Mutations at the interface between a nanobody and a bacterial C_GCAxxG_C_C family protein

The target is a bacterial protein of the C_GCAxxG_C_C family.

Target sequence: MDAKKAVKRHLMRGSCCSEALIRFGLELLQEDEDERLTSAASALCNGMFSGGVCGGLTGGCLLLGMVDRSAAPELCQEFCEWFEVTFASQYASIHCRDILGEDPWNKIERCQPMIMEIADKCQELLVEHGLIEEVEG

Starting nanobody, numbered sequentially along the chain: QVQLQESGGGLVQAGGSLRLSCKASGITEPLAIMTWYRQAPGKERELVALIFSDGSTLTVDSVKGRFTISRDNVQNTVYLEMNNLKPEDTAVYYCNALDKNGYADYWGQGTQVTVSS

Modelled complex:
Amino acid sequence: MDAKKAVKRHLMRGSCCSEALIRFGLELLQEDEDERLTSAASALCNGMFSGGVCGGLTGGCLLLGMVDRSAAPELCQEFCEWFEVTFASQYASIHCRDILGEDPWNKIERCQPMIMEIADKCQELLVEHGLIEEVEG
Amino acid sequence: QVQLQESGGGLVQAGGSLRLSCKASGITEPLAIMTWYRQAPGKERELVALIFSDGSTLTVDSVKGRFTISRDNVQNTVYLEMNNLKPEDTAVYYCNALDKNGYADYWGQGTQVTVSS
Repeated sequence: MDAKKAVKRHLMRGSCCSEALIRFGLELLQEDEDERLTSAASALCNGMFSGGVCGGLTGGCLLLGMVDRSAAPELCQEFCEWFEVTFASQYASIHCRDILGEDPWNKIERCQPMIMEIADKCQELLVEHGLIEEVEG
Repeated sequence: QVQLQESGGGLVQAGGSLRLSCKASGITEPLAIMTWYRQAPGKERELVALIFSDGSTLTVDSVKGRFTISRDNVQNTVYLEMNNLKPEDTAVYYCNALDKNGYADYWGQGTQVTVSS
């Protein structure tokens, strides 16, 4: 599916970082909403609401793990390596406080595009490992 | 502890106007982003408008030109001025705010807006 559009829709509805990724994951698996799961995932948003590790990074790992627990160690290592190269080198950190910096516009200019790329990458990894099928259209 | 309280909702005829308010209490520093969302019956919550601490704004196309977001940093209040209201604007309107660092967010309880034809 168009992962970037799907996760952006969840962000525009008010879901935060990790929460939006899990809502995207449920949609990707064609599963019903799961309020307990999305509520638990929301605790990782905005670096655990404290500027800690990016909620996109931790939310991506949750997404990969929810699909297949036995594959999670390998998927998360591949995803974290990709995240490090793609974003951590750019912002010199994996922490929400450093990615956001001092300008609240970075929530729109940095975090939103980053979460969209993360959703796309997670879908790519899942397809490449044969855990979900590539869906046309 | 930060609390958000919406007010100003009600029943209005199509073409009319309302001004929603969201007052933040328990804050020590200006909130980084304040946002209005709305949720119509049977629909998903959707963004309406947001305003940053520097006064810059973003408003969705469906209400652009009709709704204006503004804030009063002395009163710690964000406003949504709604003009030329249409029946499709009927919804519960929620205030959301993000703290100065961009980490903690807060939600209000919502205020009902009903636009009759």

Every structure described here, and every gain, loss or absence of change in binding, is a computed estimate rather than a measurement.

The first design has histidine in place of the binder's Ile33 and phenylalanine in place of its Tyr103. Ile33 rests against target Pro104 and Lys107, while Tyr103 makes a backbone hydrogen bond to target Asn46 and lies against Phe49, Ser50, Gly51, Cys96, Arg97 and Leu100. The pair is predicted to impair binding and is not kept. Phenylalanine preserves the tyrosine's contacts, but histidine only grazes Pro104 and Lys107, so lost nonpolar contact at position 33 is the likelier cause.

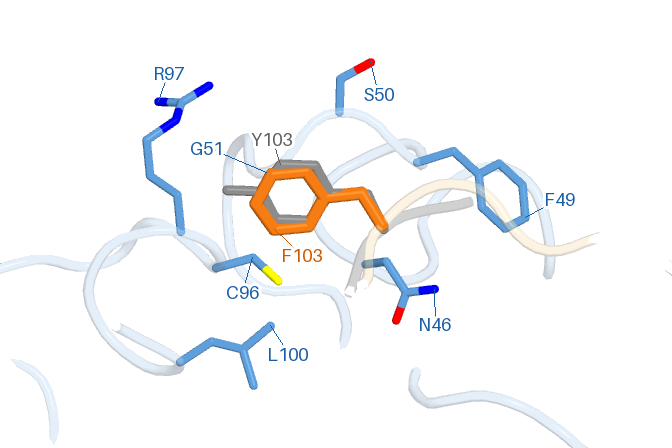
Phenylalanine in place of Tyr103 near target Asn46, Phe49, Ser50 and Gly51, with the old side chain gray, the new one orange and target residues blue. In every panel, a dashed line is a polar contact in that particular model; the description keeps to bonds found in a majority of the models.

The next design alters the binder's CDR3 loop, with histidine in place of Lys100 and leucine in place of Gly102. Lys100 has no lasting contact with the target, and Gly102 only brushes target Asn46, Leu100 and Lys107. Predicted affinity is higher, and both mutations are carried forward. His100 remains unengaged, whereas Leu102 meets target Leu100, Glu102 and Pro104. The added hydrophobic surface probably outweighs the contacts lost between binder Ile33 and target Lys107 and between binder Tyr103 and target Leu100.

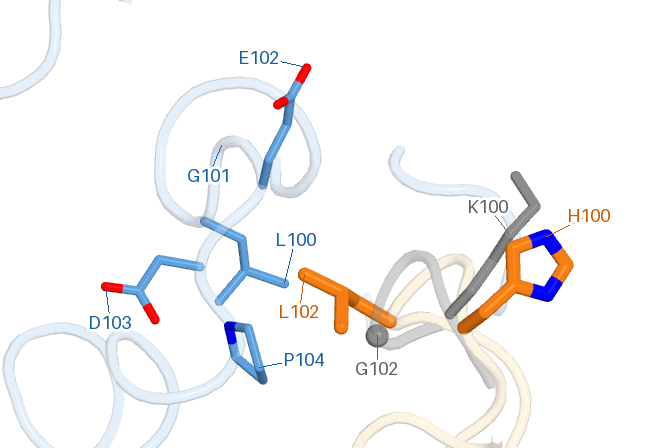
Leucine in place of Gly102 and histidine in place of Lys100, with the target stretch from Leu100 to Pro104.

Onto this sequence go valine in place of Pro30, threonine in place of Phe52 and arginine in place of Ala104. Pro30 has no stable partner, Phe52 in CDR2 covers target Pro104, Trp105 and Ile108, and Ala104 skims target Phe49. The modelled interface improves, making this the best design so far. Val30 and Arg104 add no contacts. Thr52 still meets Pro104 and Trp105, binder Leu50 takes over Ile108, and binder Ile33 regains target Lys107. A smaller residue at 52 may let its neighbours settle closer, although binder Leu102 loses target Glu102 and binder Asp54 approaches the like charge of target Asp103.

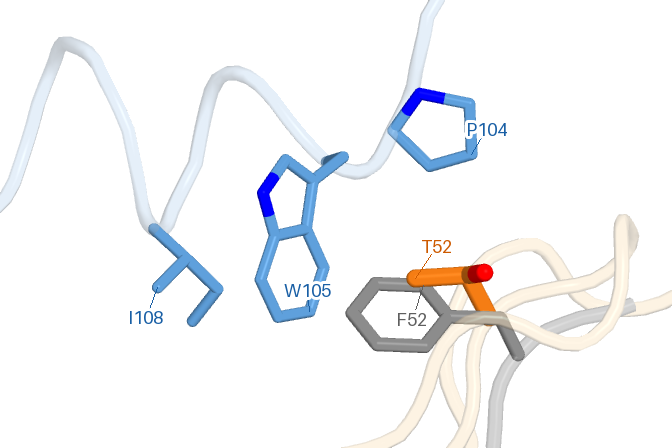
Threonine in place of Phe52, beside target Pro104, Trp105 and Ile108.

The fourth design has phenylalanine in place of Ile33, valine in place of Ser53 and aspartate in place of Tyr103. On the target, Ile33 contacts Pro104 and Lys107, Ser53 just reaches Pro104, and Tyr103 engages Asn46 and the loop from Phe49 to Gly51. Predicted affinity is much lower, and the mutations are dropped. The nanobody cannot be placed reliably, so its new contacts are unknown. Crowding at 33 or the cost of burying a charge at 103 could be responsible.

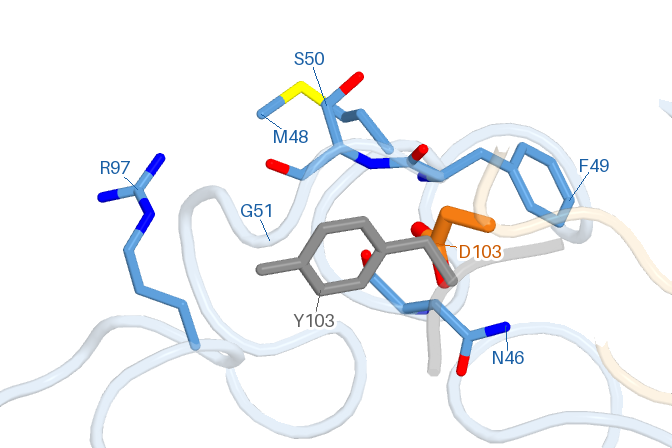
Aspartate in place of Tyr103, overlaid on the earlier design's pose near target Asn46, Phe49, Ser50 and Gly51.

Another design combines phenylalanine in place of Leu50, proline in place of Thr52 and arginine in place of Tyr103. The original residues touch, respectively, target Ile108, target Pro104 and Trp105, and target Asn46 with the Phe49 loop. The modelled interface deteriorates sharply, and nothing is retained. Phe50 adds contact with Trp105, but Pro52 loses Pro104 and Arg103 loses Gly51. Proline may distort CDR2, and arginine may fit the target loop poorly, but their effects cannot be separated.

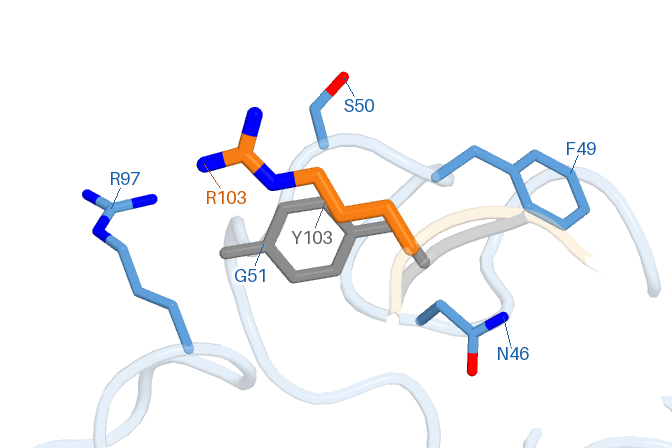
Arginine in place of Tyr103, with target Asn46, Phe49, Ser50, Gly51 and Arg97.

The sixth design carries serine in place of Thr52, isoleucine in place of Leu98 and asparagine in place of Tyr103. Leu98 leans on target Lys107, Thr52 on target Pro104 and Trp105, and Tyr103 on the target's Phe49 loop. The combination is predicted to impair binding severely and is set aside. No dependable bound arrangement emerges. Shortening the side chains at 52 and 103 while moving the branch point at 98 may loosen several patches at once.

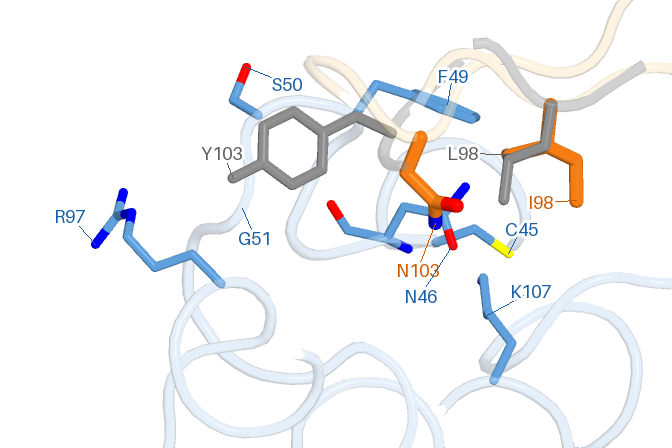
Asparagine in place of Tyr103 and isoleucine in place of Leu98, overlaid on the earlier design's pose near target Asn46, Phe49, Ser50 and Lys107.

The same residues, with the same partners, are then changed differently: valine in place of Thr52, valine in place of Leu98 and tryptophan in place of Tyr103. Predicted affinity is far lower, so the best design so far stands. Both valines keep the earlier contacts, Trp103 also reaches target Arg97, and CDR2 gains contacts with target Trp105, while binder Ile33 loses target Lys107. These contacts do not explain so large a decline.

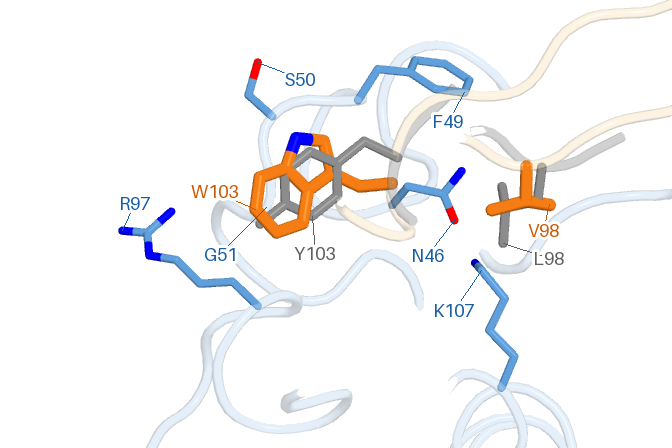
Tryptophan in place of Tyr103 and valine in place of Leu98, with target Asn46, Phe49, Arg97 and Lys107.

The eighth design has valine in place of Ala32, leucine in place of Thr52 and arginine in place of Leu98. Ala32 lies at the edge of target Pro104, Thr52 touches that proline and Trp105, and Leu98 touches target Lys107. The modelled interface deteriorates greatly, and the design is discarded. Its position on the target is too uncertain to assign contacts. Repulsion between Arg98 and target Lys107 is plausible, as is crowding around the proline.

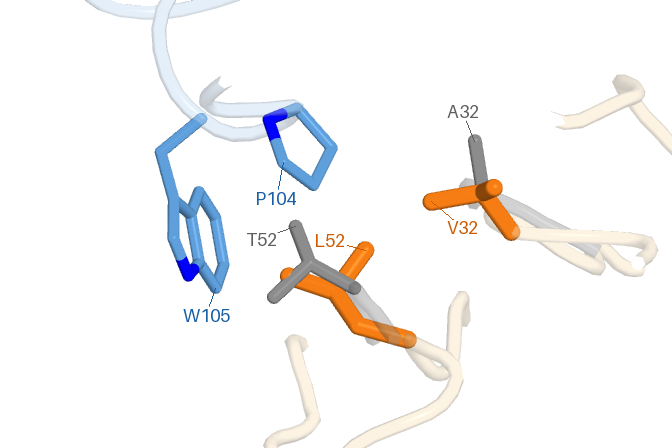
Leucine in place of Thr52 and valine in place of Ala32, with target Pro104 and Trp105.

At those positions, which face target Pro104, Trp105 and Lys107, the following design puts glycine in place of Ala32, isoleucine in place of Thr52 and glutamate in place of Leu98. Predicted affinity is essentially unchanged, and the mutations are not adopted. Glu98 forms a salt bridge with Lys107, while Gly32 and Ile52 keep the previous contacts. Binder His100 now meets target Leu100 and Glu102 and hydrogen bonds to the Gly101 backbone, but binder Leu102 leaves target Leu100 and Pro104. The gains and losses appear to cancel.

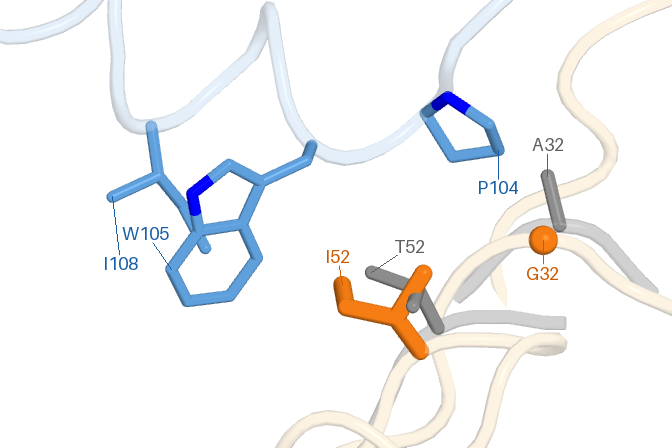
Isoleucine in place of Thr52 and glycine in place of Ala32, with target Pro104, Trp105 and Ile108.

The tenth design introduces arginine in place of Ser56, methionine in place of Leu102 and glutamine in place of Tyr103. Ser56 touches target Trp105, Leu102 touches target Leu100 and Pro104, and Tyr103 engages target Asn46 and the Phe49 loop. This set is predicted to improve binding and gives the new best design so far. All three positions keep their partners, Arg56 adds a salt bridge to target Asp103, and Gln103 adds a hydrogen bond to the backbone of target Ser50. Either polar interaction may account for the gain, and the arginine may also ease the repulsion between binder Asp54 and target Asp103.

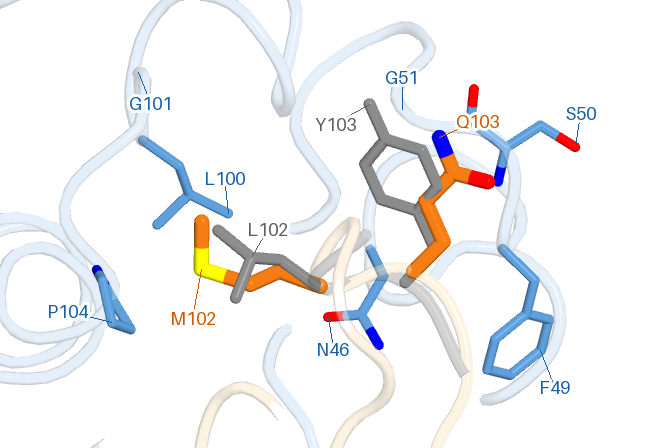
Glutamine in place of Tyr103 and methionine in place of Leu102, with target Asn46, Phe49, Ser50, Leu100 and Pro104.

On this background come arginine in place of Ala32, arginine in place of Leu50 and tyrosine in place of Leu98. Ala32 grazes target Pro104, Leu50 sits against target Ile108, and Leu98 against target Lys107. Predicted affinity is lower, and none is kept. Arg32 contacts Pro104 and bonds to the backbone of target Gly101, Arg50 and Tyr98 retain their partners, and binder His100 and Gln103 gain contacts. However, binder Ile33 and Met102 both lose Pro104, and Met102 also loses target Leu100. The new interactions seem not to repay this lost hydrophobic contact.

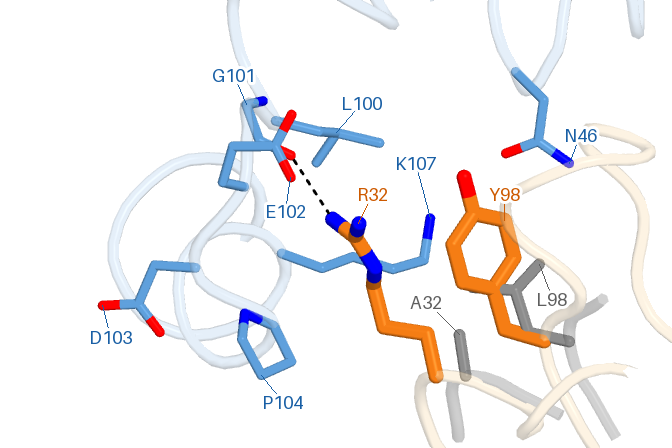
Arginine in place of Ala32 and tyrosine in place of Leu98, with target Leu100, Gly101, Pro104 and Lys107.

The twelfth design has valine in place of Ala32, arginine in place of Thr52 and asparagine in place of Leu58. Thr52 lies against target Pro104 and Trp105, Ala32 borders that proline, and Leu58 makes faint contact with target Trp105 and Ile108. The mutations are predicted to impair binding heavily and go no further. The complex is too uncertain to interpret, although a long, charged residue at 52 would plausibly fit badly against this largely nonpolar patch.

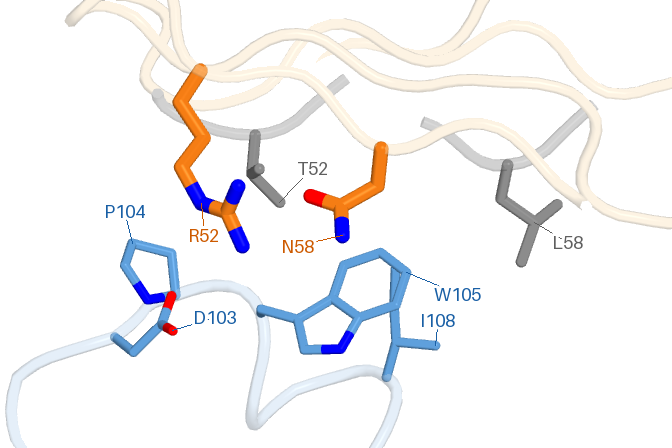
Arginine in place of Thr52 and asparagine in place of Leu58, with target Asp103, Pro104, Trp105 and Ile108.

A further design puts valine in place of each of Thr52, Ser53 and Leu58. Thr52 contacts target Pro104 and Trp105, and the other two only skirt the same patch. The modelled interface is about as good as before, and the best design so far is retained. Val52 and Val53 behave like their predecessors, Val58 settles against Trp105, and binder Ala32 closes on Pro104. Valine resembles threonine in shape, which suggests that the hydroxyl at 52 is dispensable.

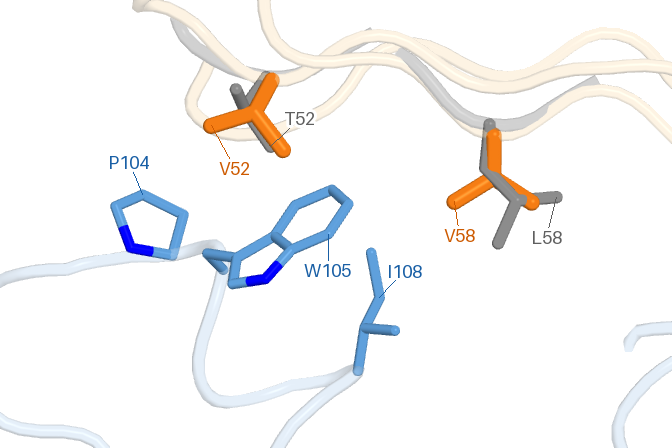
Valine in place of both Thr52 and Leu58, with target Pro104, Trp105 and Ile108.

The fourteenth design has leucine in place of Ile33, which contacts target Pro104 and Lys107, and phenylalanine in place of Leu58, which brushes target Trp105 and Ile108. Predicted affinity stays about level, and neither is carried forward. Leu33 has no lasting contact, but Phe58 reaches target Met12, binder Ala32 meets Pro104, and binder Met102 extends to target Glu102 and Asp103. These additions may compensate for the loss at 33.

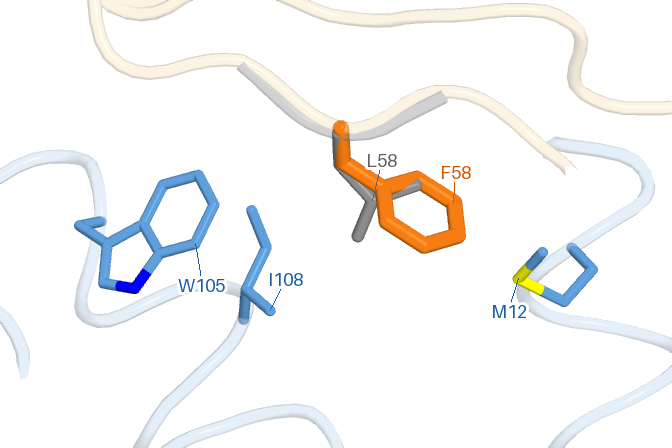
Phenylalanine in place of Leu58, with target Met12, Trp105 and Ile108.

Next comes phenylalanine in place of each of Ile33, Arg56 and Leu98. On the target, Ile33 touches Pro104 and Lys107, Arg56 pairs with Asp103 and lies along Trp105, and Leu98 touches Lys107. Predicted affinity is much lower, and the design is dropped. No trustworthy placement is found. Phenylalanine cannot form the salt bridge, and two rings near Lys107 may be too bulky.

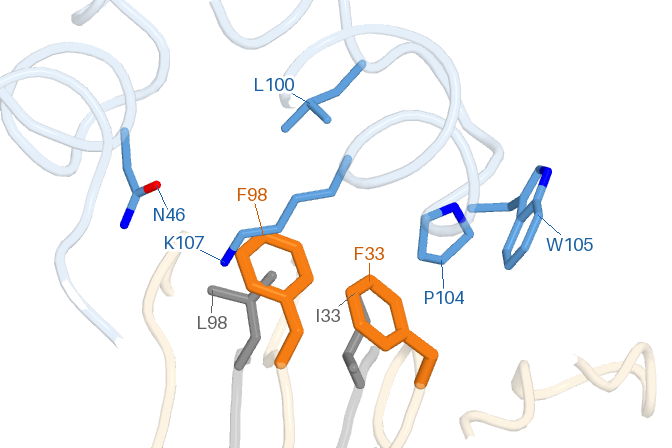
Phenylalanine in place of both Ile33 and Leu98, with target Pro104, Trp105 and Lys107.

The sixteenth design has tyrosine in place of Arg56, the partner of target Asp103 and Trp105, and phenylalanine in place of Leu58, which lightly touches target Trp105 and Ile108. The modelled interface deteriorates markedly, and neither mutation is kept. Tyr56 holds Trp105 but loses the salt bridge, while Phe58 again reaches target Met12. Because Phe58 is tolerated in the fourteenth design, replacing the arginine with an aromatic ring is the likelier cause.

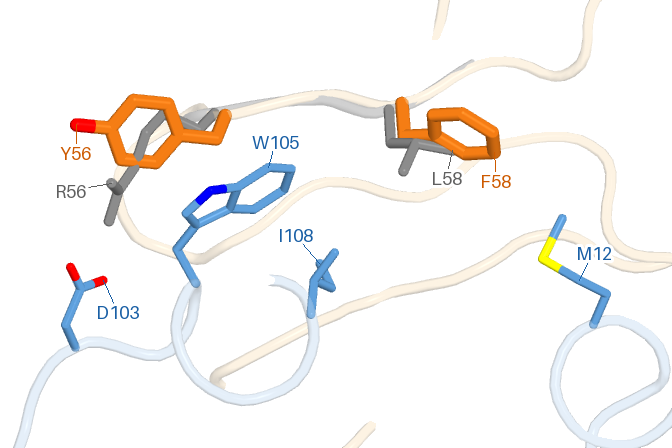
Tyrosine in place of Arg56 and phenylalanine in place of Leu58, with target Met12, Asp103, Trp105 and Ile108.

The best design overall is the tenth, which differs from the start by Val30, Thr52, Arg56, His100, Met102, Gln103 and Arg104. Its interface is modelled with confidence, and its predicted binding is far better than that of the starting nanobody.

Final sequence: QVQLQESGGGLVQAGGSLRLSCKASGITEVLAIMTWYRQAPGKERELVALITSDGRTLTVDSVKGRFTISRDNVQNTVYLEMNNLKPEDTAVYYCNALDHNMQRDYWGQGTQVTVSS

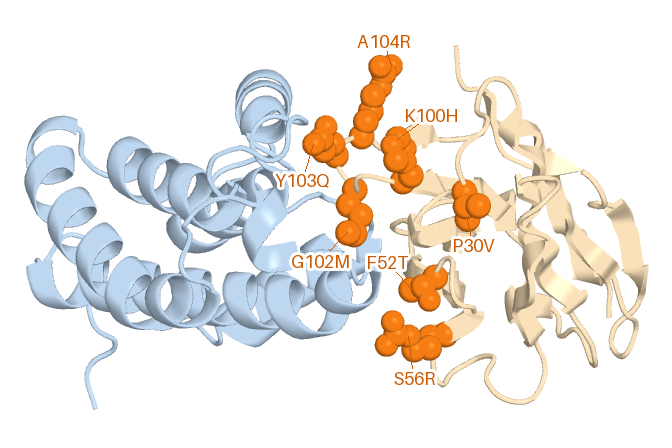
The whole final complex, with the target pale blue, the binder pale orange and the side chains that differ from the start as orange spheres.

The predictions favor a binder that surrounds the target's Pro104, Trp105, Lys107 and Ile108 with moderately sized, mostly aliphatic side chains: isoleucine at 33, leucine at 50 and 98, and a compact, branched residue such as threonine at 52. They also favor a flexible hydrophobic residue at 102 against target Leu100 and Pro104, arginine at 56 opposite target Asp103, and glutamine at 103 bonding to target Asn46 and Ser50. The unmutated framework residues Tyr37, Glu44, Arg45 and Leu47 hold the target segment from Met12 to Gly14, partly through backbone hydrogen bonds.

The predictions disfavor designs with rings at binder positions 33, 56 or 98, arginine at 50, 52 or 98, proline at 52, or a charged residue or tryptophan at 103. Since every mutation comes with others, these preferences remain inferences. Additional contacts alone do not ensure higher predicted affinity, and new polar interactions are favored most when the existing hydrophobic contacts stay in place.